# Mutations in an antibody Fv modelled against the MazG putative catalytic core domain

The target is the NTP pyrophosphohydrolase MazG putative catalytic core domain-containing protein from Micromonosporaceae.

Target sequence: MTAHETLATAARRIAGQLDTRGNPNLKGLPETLCRALKVQEEAGELAQAVIGVLGQNPRKGVTHTWEDVIAEAIDVAMSALVFAETVLADDPTGLDDRLDYHLDRLRRRAAASGAPEIGLHTEGTNDRQWAA

Starting Fv, numbered sequentially along each chain: VH: QVQLTESGPGLVAPSQSLSITCTVSGFSLTDYGVHWVRQPPGKGLEWLVVILHKGSAQYNSALKSRLSISKDNSKSQVFLKMNSLQTDDTAMYYCARNGSMDYWGQGTTLTVSS VL: DIELTQSPATLSVTPGDSVSLSCRASQSVEEFLHWYQQKSHESPRLLIKYVRILESGIPSRFSGSGSGTDFTLSINSVETEDFGMYFCQQAYGVPLTFGGGTKLEIK

This is the structural model for those sequences.
């Protein structure tokens, strides 16, 4: 069996690639802040994909697929993890443990609030996805 | 499997220097840092230093003047040096993977005795 | 330096008893507190990170609670393999520091 790369390890390697191949004039805090701005940029691409898959703009029609939407959502998550890794690079706790810590806090907060399940109603071939 | 293994001289005279090596496997030193922690016989644990995945280090300030840490990523090795040894530096020396110290080596004993 | 005070120093119990071990910090460490077990002649073993998150392979009879300055490790129905030393460790500030330990021993 082969071990799968963790999200934290992937984020660390992407951050390392950006450190090596980035604009040398943006080293340090400016580059860190640009990695935060990248999250917003990817969120915009996700929004574009959602609008495109629904054909919300009649002039353009359907321009995207649900595979595009999934890919952009994953890009948002990874860009956020790359930013978190960048901030944590000199922290003795590291990203792996911080993910465990924050996920546990979210589970405890959801249990305390009794938060409802979240889902979307589906039609046709998508009726097996999820609902709230 | 994640493993860390310490190796060192065992017995050293006072005023001399310690050099101990942590050899790691099952993970990359470009992904994880390594801590050094010591334990005098029958006593508790004392954190010494961490070297982080990007190569920066943070030292216990009480010992910083005598400690240095470095690594060789390609050899999967971390090196600890401690100068001006005294008899109260006698302890088991451990390396552990950075984060919550989820993996530890078996330790290597250092005895400082004349 | 952030000092961690563990109590009691020694806890003598019979297998099957449930126990609680205390760790008190000299200042708030929020939830940046971990617990380790060390058996005789062995390396420390991480049991619990961030107050309450059990490491993989740690039995569910172990649990942790607390925040800020007061923390507790609980063992529900102690088993013979649980005897040994227990240390808390704060990861809030450098230098990282450990408590003095609690010895869990058979009565």
């Amino acid at each position: 069996m082969t071990a799968h790369e963790t999200l934290a390890t992937a984020a660390r390697r992407i951050a390392g690639q950006l450190d090596t191949r980035g604009n040398p004039n943006l080293k340090g805090l400016p580059e860190t802040l640009c990695r935060a701005l990248k999250v917003q940029e990817e969120a915009g691409e996700l929004a574009q994909a959602v609008i495109g898959v629904l054909g919300q703009n009649p002039r353009k029609g359907v321009t995207h697929t649900w595979e595009d939407v999934i890919a952009e959502a994953i890009d948002v998550a990874m860009s956020a993890l790359v930013f978190a890794e960048t901030v944590l690079a000199d922290d003795p706790t590291g990203l792996d443990d911080r993910l465990d810590y924050h996920l546990d806090r979210l589970r405890r907060r959801a249990a305390a609030s009794g938060a409802p399940e979240i889902g979307l109603h589906t039609e046709g071939t998508n009726d097996r996805q999820w609902a709230a | 499997q994640v493993q860390l293994t310490e190796s060192g001289p065992g017995l050293v005279a006072p005023s001399q220097s310690l050099s101990i090596t942590c050899t790691v496997s099952g993970f990359s030193l470009t992904d994880y840092g390594v801590h050094w922690v010591r334990q005098p016989p029958g006593k508790g644990l004392e954190w010494l230093v961490v070297i982080l995945h990007k190569g920066s280090a943070q030292y216990n300030s009480a010992l910083k003047s005598r400690l240095s840490i470095s690594k060789d990523n390609s050899k999967s090795q971390v090196f600890l040096k401690m100068n001006s040894l005294q008899t109260d530096d006698t302890a088991m020396y451990y390396c552990a993977r950075n984060g919550s110290m989820d993996y530890w080596g078996q330790g290597t004993t250092l005895t400082v005795s004349s | 330096d952030i000092e961690l005070t563990q109590s009691p120093a020694t806890l003598s119990v019979t297998p099957g008893d449930s126990v609680s071990l205390s760790c008190r910090a000299s200042q708030s460490v929020e939830e940046f507190l971990h617990w380790y077990q060390q058996k005789s002649h062995e390396s420390p073993r991480l049991l619990i990170k961030y107050v309450r998150i059990l490491e993989s392979g740690i039995p569910s009879r172990f649990s942790g609670s607390g925040s800020g300055t007061d923390f507790t490790l609980s063992i529900n129905s102690v088993e013979t393999e649980d005897f040994g030393m227990y240390f808390c460790q704060q990861a809030y500030g450098v230098p990282l520091t450990f408590g003095g330990g609690t010895k869990l021993e058979i009565k």

All structures and binding effects described here come from computation rather than measurement.

## 1. VH aspartate 102 to glycine

VH Asp102, in CDR-H3, makes no persistent contact with the target. With glycine here, predicted binding improves, and this design becomes the parent sequence. Gly102 makes no lasting contact either, but VH Tyr32 now hydrogen-bonds to and rests against target Arg12. The benefit is probably indirect, perhaps from a freer loop or less negative charge near an acidic surface.

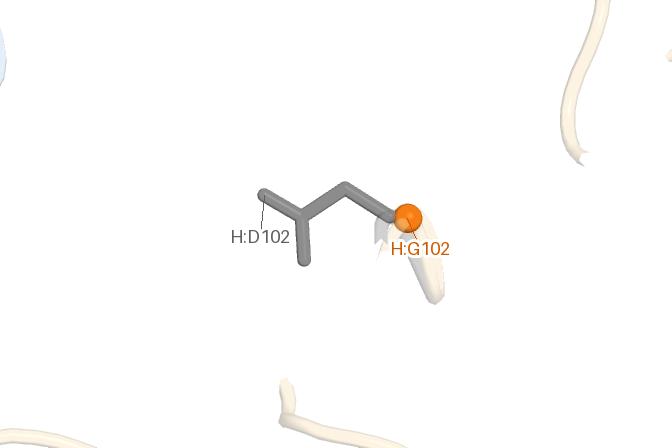
VH aspartate 102 to glycine, with the old side chain gray, the new one orange and target residues blue, although none is near enough to appear here. Dashes in these pictures mark polar contacts in a single prediction; the text goes by what most predictions agree on, which may be fewer bonds.

## 2. VH glycine 99 to threonine

VH Gly99, in CDR-H3, grazes target Pro92, Thr93 and Asp97. The computed affinity goes down, and the parent sequence is kept. Thr99 adds only a faint contact with target Asp96, while VH Tyr32 loses its Arg12 interactions and its packing against Asp96. A branched side chain may crowd this stretch of the loop.

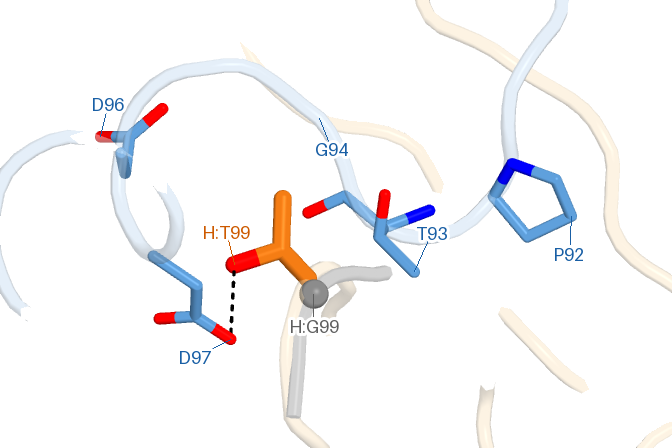
VH glycine 99 to threonine, with target Pro92, Thr93, Asp96 and Asp97.

## 3. VL isoleucine 53 to tryptophan

VL Ile53, in CDR-L2, lies against target Asp104 on a helix. Modelled binding worsens sharply, and the mutation is discarded. Trp53 reaches target Leu103 as well, and VL Tyr50 and Val94 gain contacts, but VH Tyr32 loses its hydrogen bonds to target Arg12 and Asp96. The bulky indole may shift the whole Fv on the target.

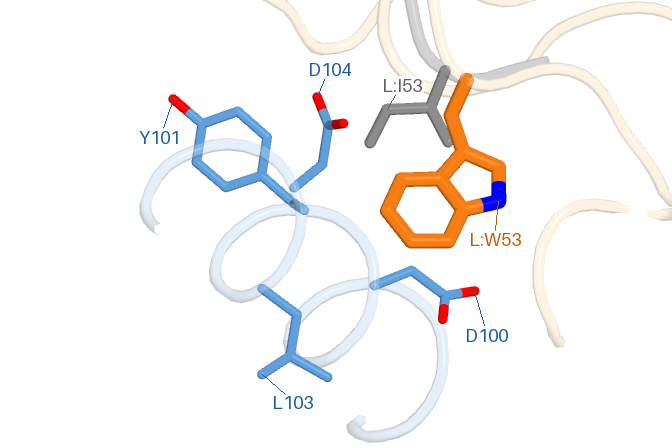
VL isoleucine 53 to tryptophan, with target Asp100, Tyr101, Leu103 and Asp104.

## 4. VH leucine 52 to phenylalanine

VH Leu52, in CDR-H2, rests on Asp90 in a target loop. Carrying phenylalanine, the modelled complex appears more stable, and this design becomes the parent sequence. Phe52 covers target Asp90, Asp91 and Pro92, and VL Leu96 also meets Pro92. Aromatic rings pair well with proline, and the broader packing probably outweighs the loss of the contacts between VH Tyr32 and target Arg12.

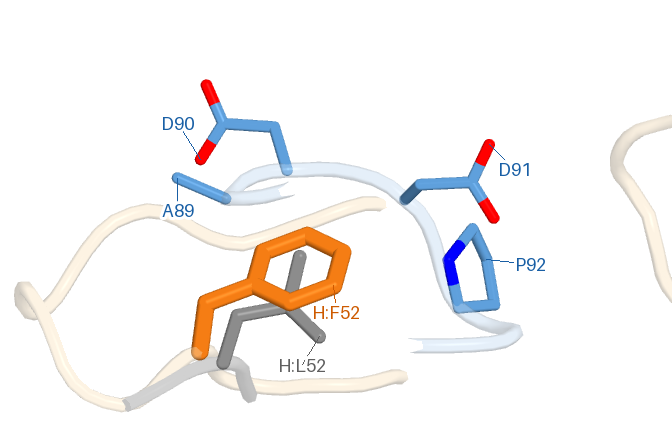
VH leucine 52 to phenylalanine, with target Ala89, Asp90, Asp91 and Pro92.

## 5. VH glycine 99 to valine

In the current parent sequence, VH Gly99 forms a main-chain hydrogen bond with the backbone of target Pro92. The variant's predicted affinity comes out far behind, so glycine stays. Val99 presses against target Thr93 and Asp97, but the hydrogen bond disappears and VH Asn98 no longer rests on Pro92. As with threonine, β-branching seems to obstruct the close approach that glycine allows.

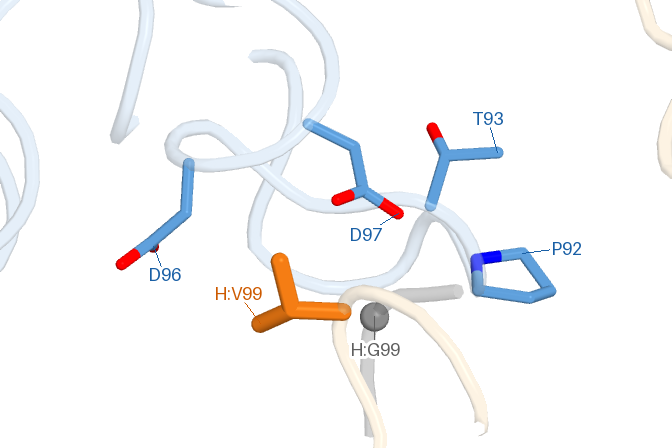
VH glycine 99 to valine, with target Pro92, Thr93, Asp96 and Asp97.

## 6. VH tyrosine 32 to leucine

VH Tyr32, in CDR-H1, lies against target Asp96 and hydrogen-bonds to it. In silico, the variant's affinity is on par with that of the parent sequence, which is retained. Leu32 only brushes Asp96, VH Asp31 loses its salt bridge to target Arg13, and VH Lys54 gains contact with target Ala89. The exchanged contacts may balance, or the lost polar ones may contribute little.

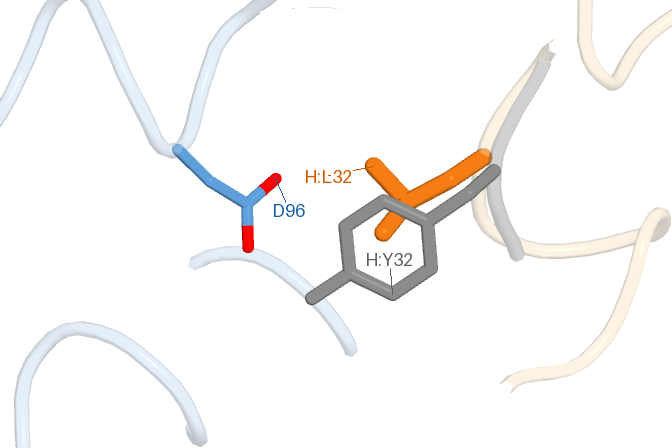
VH tyrosine 32 to leucine beside target Asp96, with the old binder laid onto the new pose.

## 7. VH asparagine 98 to arginine

VH Asn98, in CDR-H3, sits against target Pro92. Predicted binding is essentially unaffected, and asparagine is kept. Arg98 retains that contact and hydrogen-bonds to the backbone of target Leu88, Ala89 and Asp91, while VH His35 and VL Val94 also engage Pro92. The gains may be cancelled by repulsion from nearby target Arg12 and by contacts lost at VH Tyr32 and His53, including the latter's hydrogen bond to target Glu85.

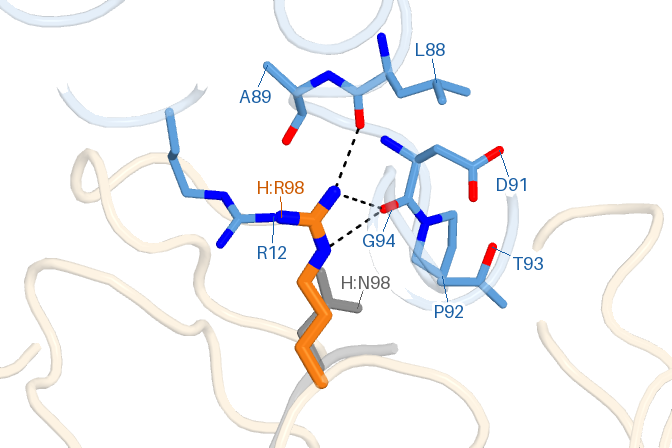
VH asparagine 98 to arginine, with target Arg12, Leu88, Ala89, Asp91 and Pro92.

## 8. VL alanine 91 to isoleucine

VL Ala91, in CDR-L3, makes only glancing contact with target Thr93. The computed affinity stays level, and the mutation is not adopted. Ile91 fits more closely against Thr93, so there appears to be room here, but filling it brings no evident benefit.

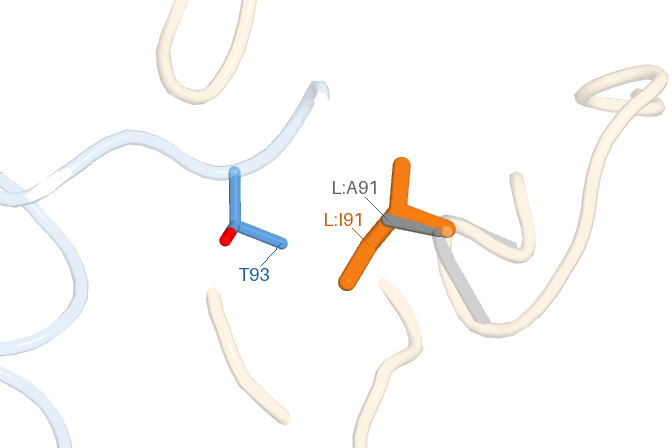
VL alanine 91 to isoleucine, with target Thr93.

## 9. VL lysine 49 to arginine

VL Lys49, a framework residue, forms salt bridges with target Asp97 and Asp100 and lies along the latter. Modelled binding holds, and lysine remains. Arg49 reproduces these interactions, suggesting that either positive side chain suits this acidic face of the helix.

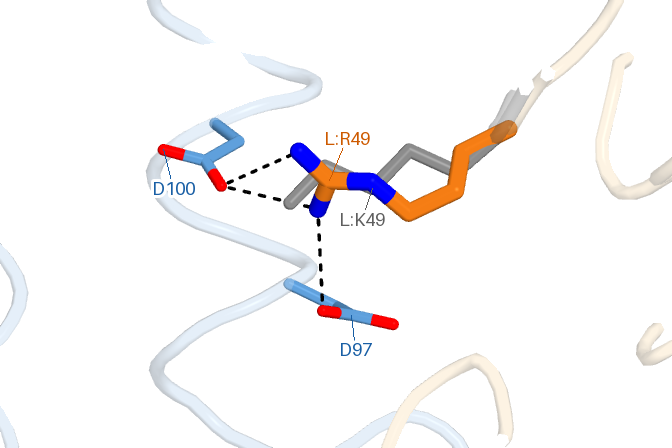
VL lysine 49 to arginine, with target Asp97 and Asp100.

## 10. VL isoleucine 53 to methionine

VL Ile53 still contacts target Asp104. With methionine, the predicted complex appears about as stable as before, and the parent sequence stands. Met53 spreads across target Asp100, Tyr101 and Asp104. At target Asp97, VL Tyr50 gains a hydrogen bond while the VH Ser100 backbone loses one, and VL Lys49 loses its packing against Asp100. A flexible chain seems easier to accommodate than tryptophan, although it merely redistributes contacts.

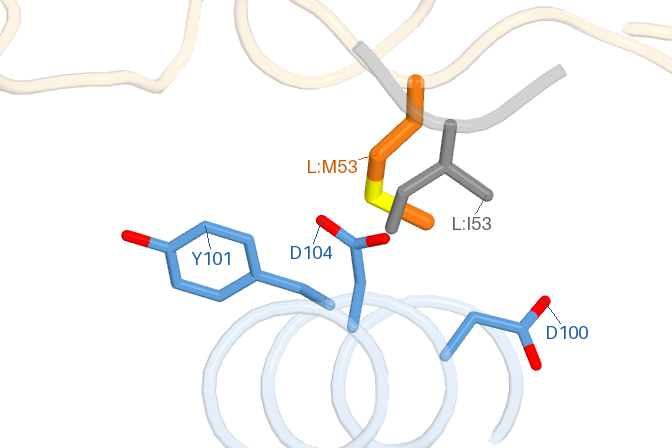
VL isoleucine 53 to methionine, with target Asp100, Tyr101 and Asp104.

## 11. VL arginine 52 to tyrosine

VL Arg52, in CDR-L2, lies against target Arg108, bringing like charges together. The variant's computed affinity comes out even with the parent sequence, which is kept. Tyr52 preserves the packing and removes the charge, so the repulsion probably costs little, perhaps because water screens it.

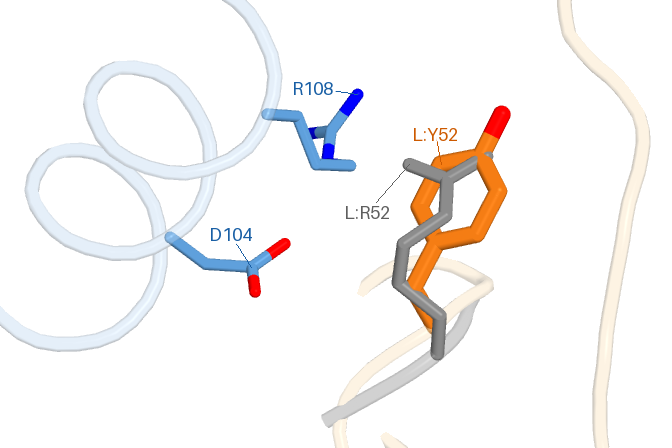
VL arginine 52 to tyrosine, with target Asp104 and Arg108.

## 12. VH histidine 35 to asparagine

VH His35, in CDR-H1, lightly contacts target Pro92. In silico, affinity declines relative to the parent sequence, so histidine is retained. Asn35 has no persistent target contact. So faint a loss hardly explains the result, although the ring may help support the surface around Pro92.

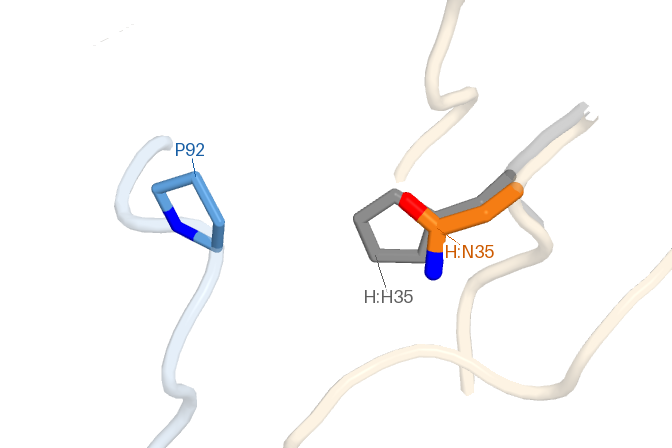
VH histidine 35 to asparagine, with target Pro92.

## 13. VH lysine 54 to arginine

VH Lys54, in CDR-H2, forms a salt bridge with target Asp19. Predicted binding is about the same with arginine, and the mutation is not carried forward. Arg54 keeps the bridge and also leans on target Ala89. The shared charge likely matters more than the added surface.

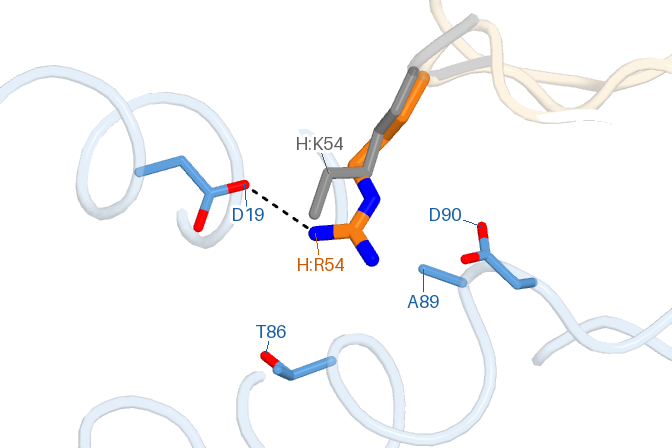
VH lysine 54 to arginine, with target Asp19, Thr86, Ala89 and Asp90.

## 14. VL tyrosine 50 to leucine

VL Tyr50, in CDR-L2, rests against target Asp97 and Tyr101. The computed affinity goes up, and this design becomes the parent sequence. Leu50 keeps both contacts, and VL Ile53 now reaches Tyr101, although VL Glu31 loses its salt bridge to target Arg108. The smaller nonpolar side chain may let CDR-L2 settle more snugly against the helix.

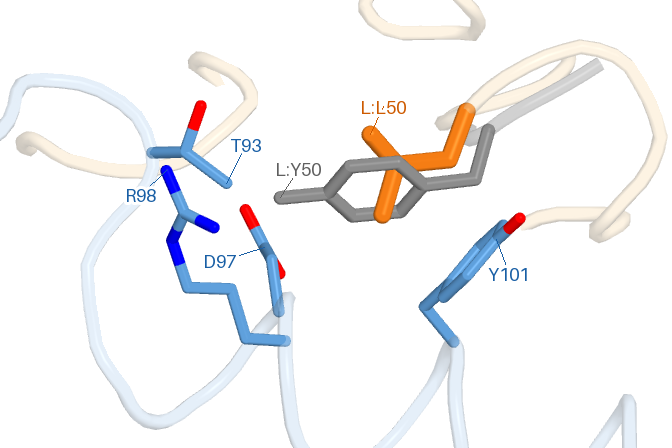
VL tyrosine 50 to leucine, with target Thr93, Asp97, Arg98 and Tyr101.

## 15. VH serine 100 to threonine

VH Ser100, in CDR-H3, hydrogen-bonds to target Asp97 through both backbone and side chain. Modelled binding with threonine holds steady, and serine stays. Thr100 keeps these bonds, and VL Lys49 gains packing against Asp97. The hydroxyl is preserved and the extra methyl group appears neutral.

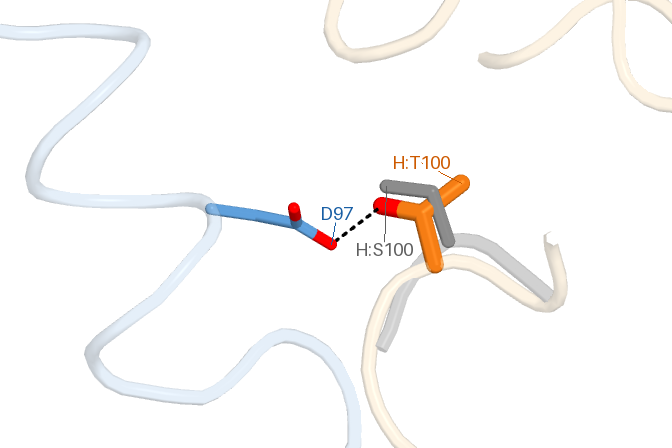
VH serine 100 to threonine, with target Asp97.

## 16. VH aspartate 31 to glutamate

VH Asp31, in CDR-H1, forms a backbone hydrogen bond to target Arg12 and a salt bridge with target Arg13. Carrying glutamate, the modelled complex appears as stable as that of the parent sequence, which is retained. Glu31 keeps the backbone bond but trades the bridge for contact with target Thr9. As in design 6, the bridge seems dispensable.

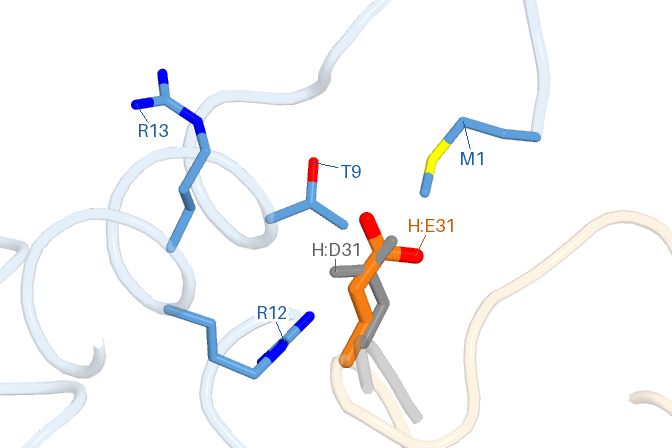
VH aspartate 31 to glutamate, with target Thr9, Arg12 and Arg13.

## Final design and target preferences

The best sequence is design 14, combining VH aspartate 102 to glycine, VH leucine 52 to phenylalanine and VL tyrosine 50 to leucine. Its predicted binding is far better than that of the starting Fv, with moderate confidence in the modelled interface.

Final sequence: VH: QVQLTESGPGLVAPSQSLSITCTVSGFSLTDYGVHWVRQPPGKGLEWLVVIFHKGSAQYNSALKSRLSISKDNSKSQVFLKMNSLQTDDTAMYYCARNGSMGYWGQGTTLTVSS VL: DIELTQSPATLSVTPGDSVSLSCRASQSVEEFLHWYQQKSHESPRLLIKLVRILESGIPSRFSGSGSGTDFTLSINSVETEDFGMYFCQQAYGVPLTFGGGTKLEIK

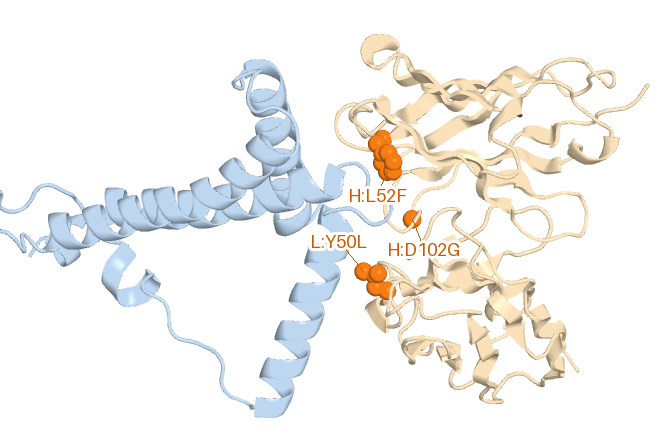
The whole final complex, with the target pale blue, the binder pale orange and side chains that differ from the start as orange spheres.

The predictions favor a close fit around the target loop from Asp90 to Thr93, particularly Pro92. This means phenylalanine at VH 52, histidine retained at VH 35, and glycine at VH 99, where the backbones meet. Glycine is also favored over aspartate at VH 102, outside the direct interface.

Along the target helix bearing Asp97, Asp100, Tyr101 and Asp104, the models favor leucine over tyrosine at VL 50 and isoleucine or methionine at VL 53. A positive side chain at VL 49 and a small hydroxyl-bearing one at VH 100 complement the aspartates, as a positive residue at VH 54 does target Asp19, although only conservative replacements are tested at these positions.

The predictions argue against β-branched residues at VH 99, tryptophan at VL 53 and asparagine at VH 35. Extra contacts alone, as at VH 98 or VL 91, bring no computed gain when tested, so added bulk or hydrogen bonding should be weighed against what it displaces.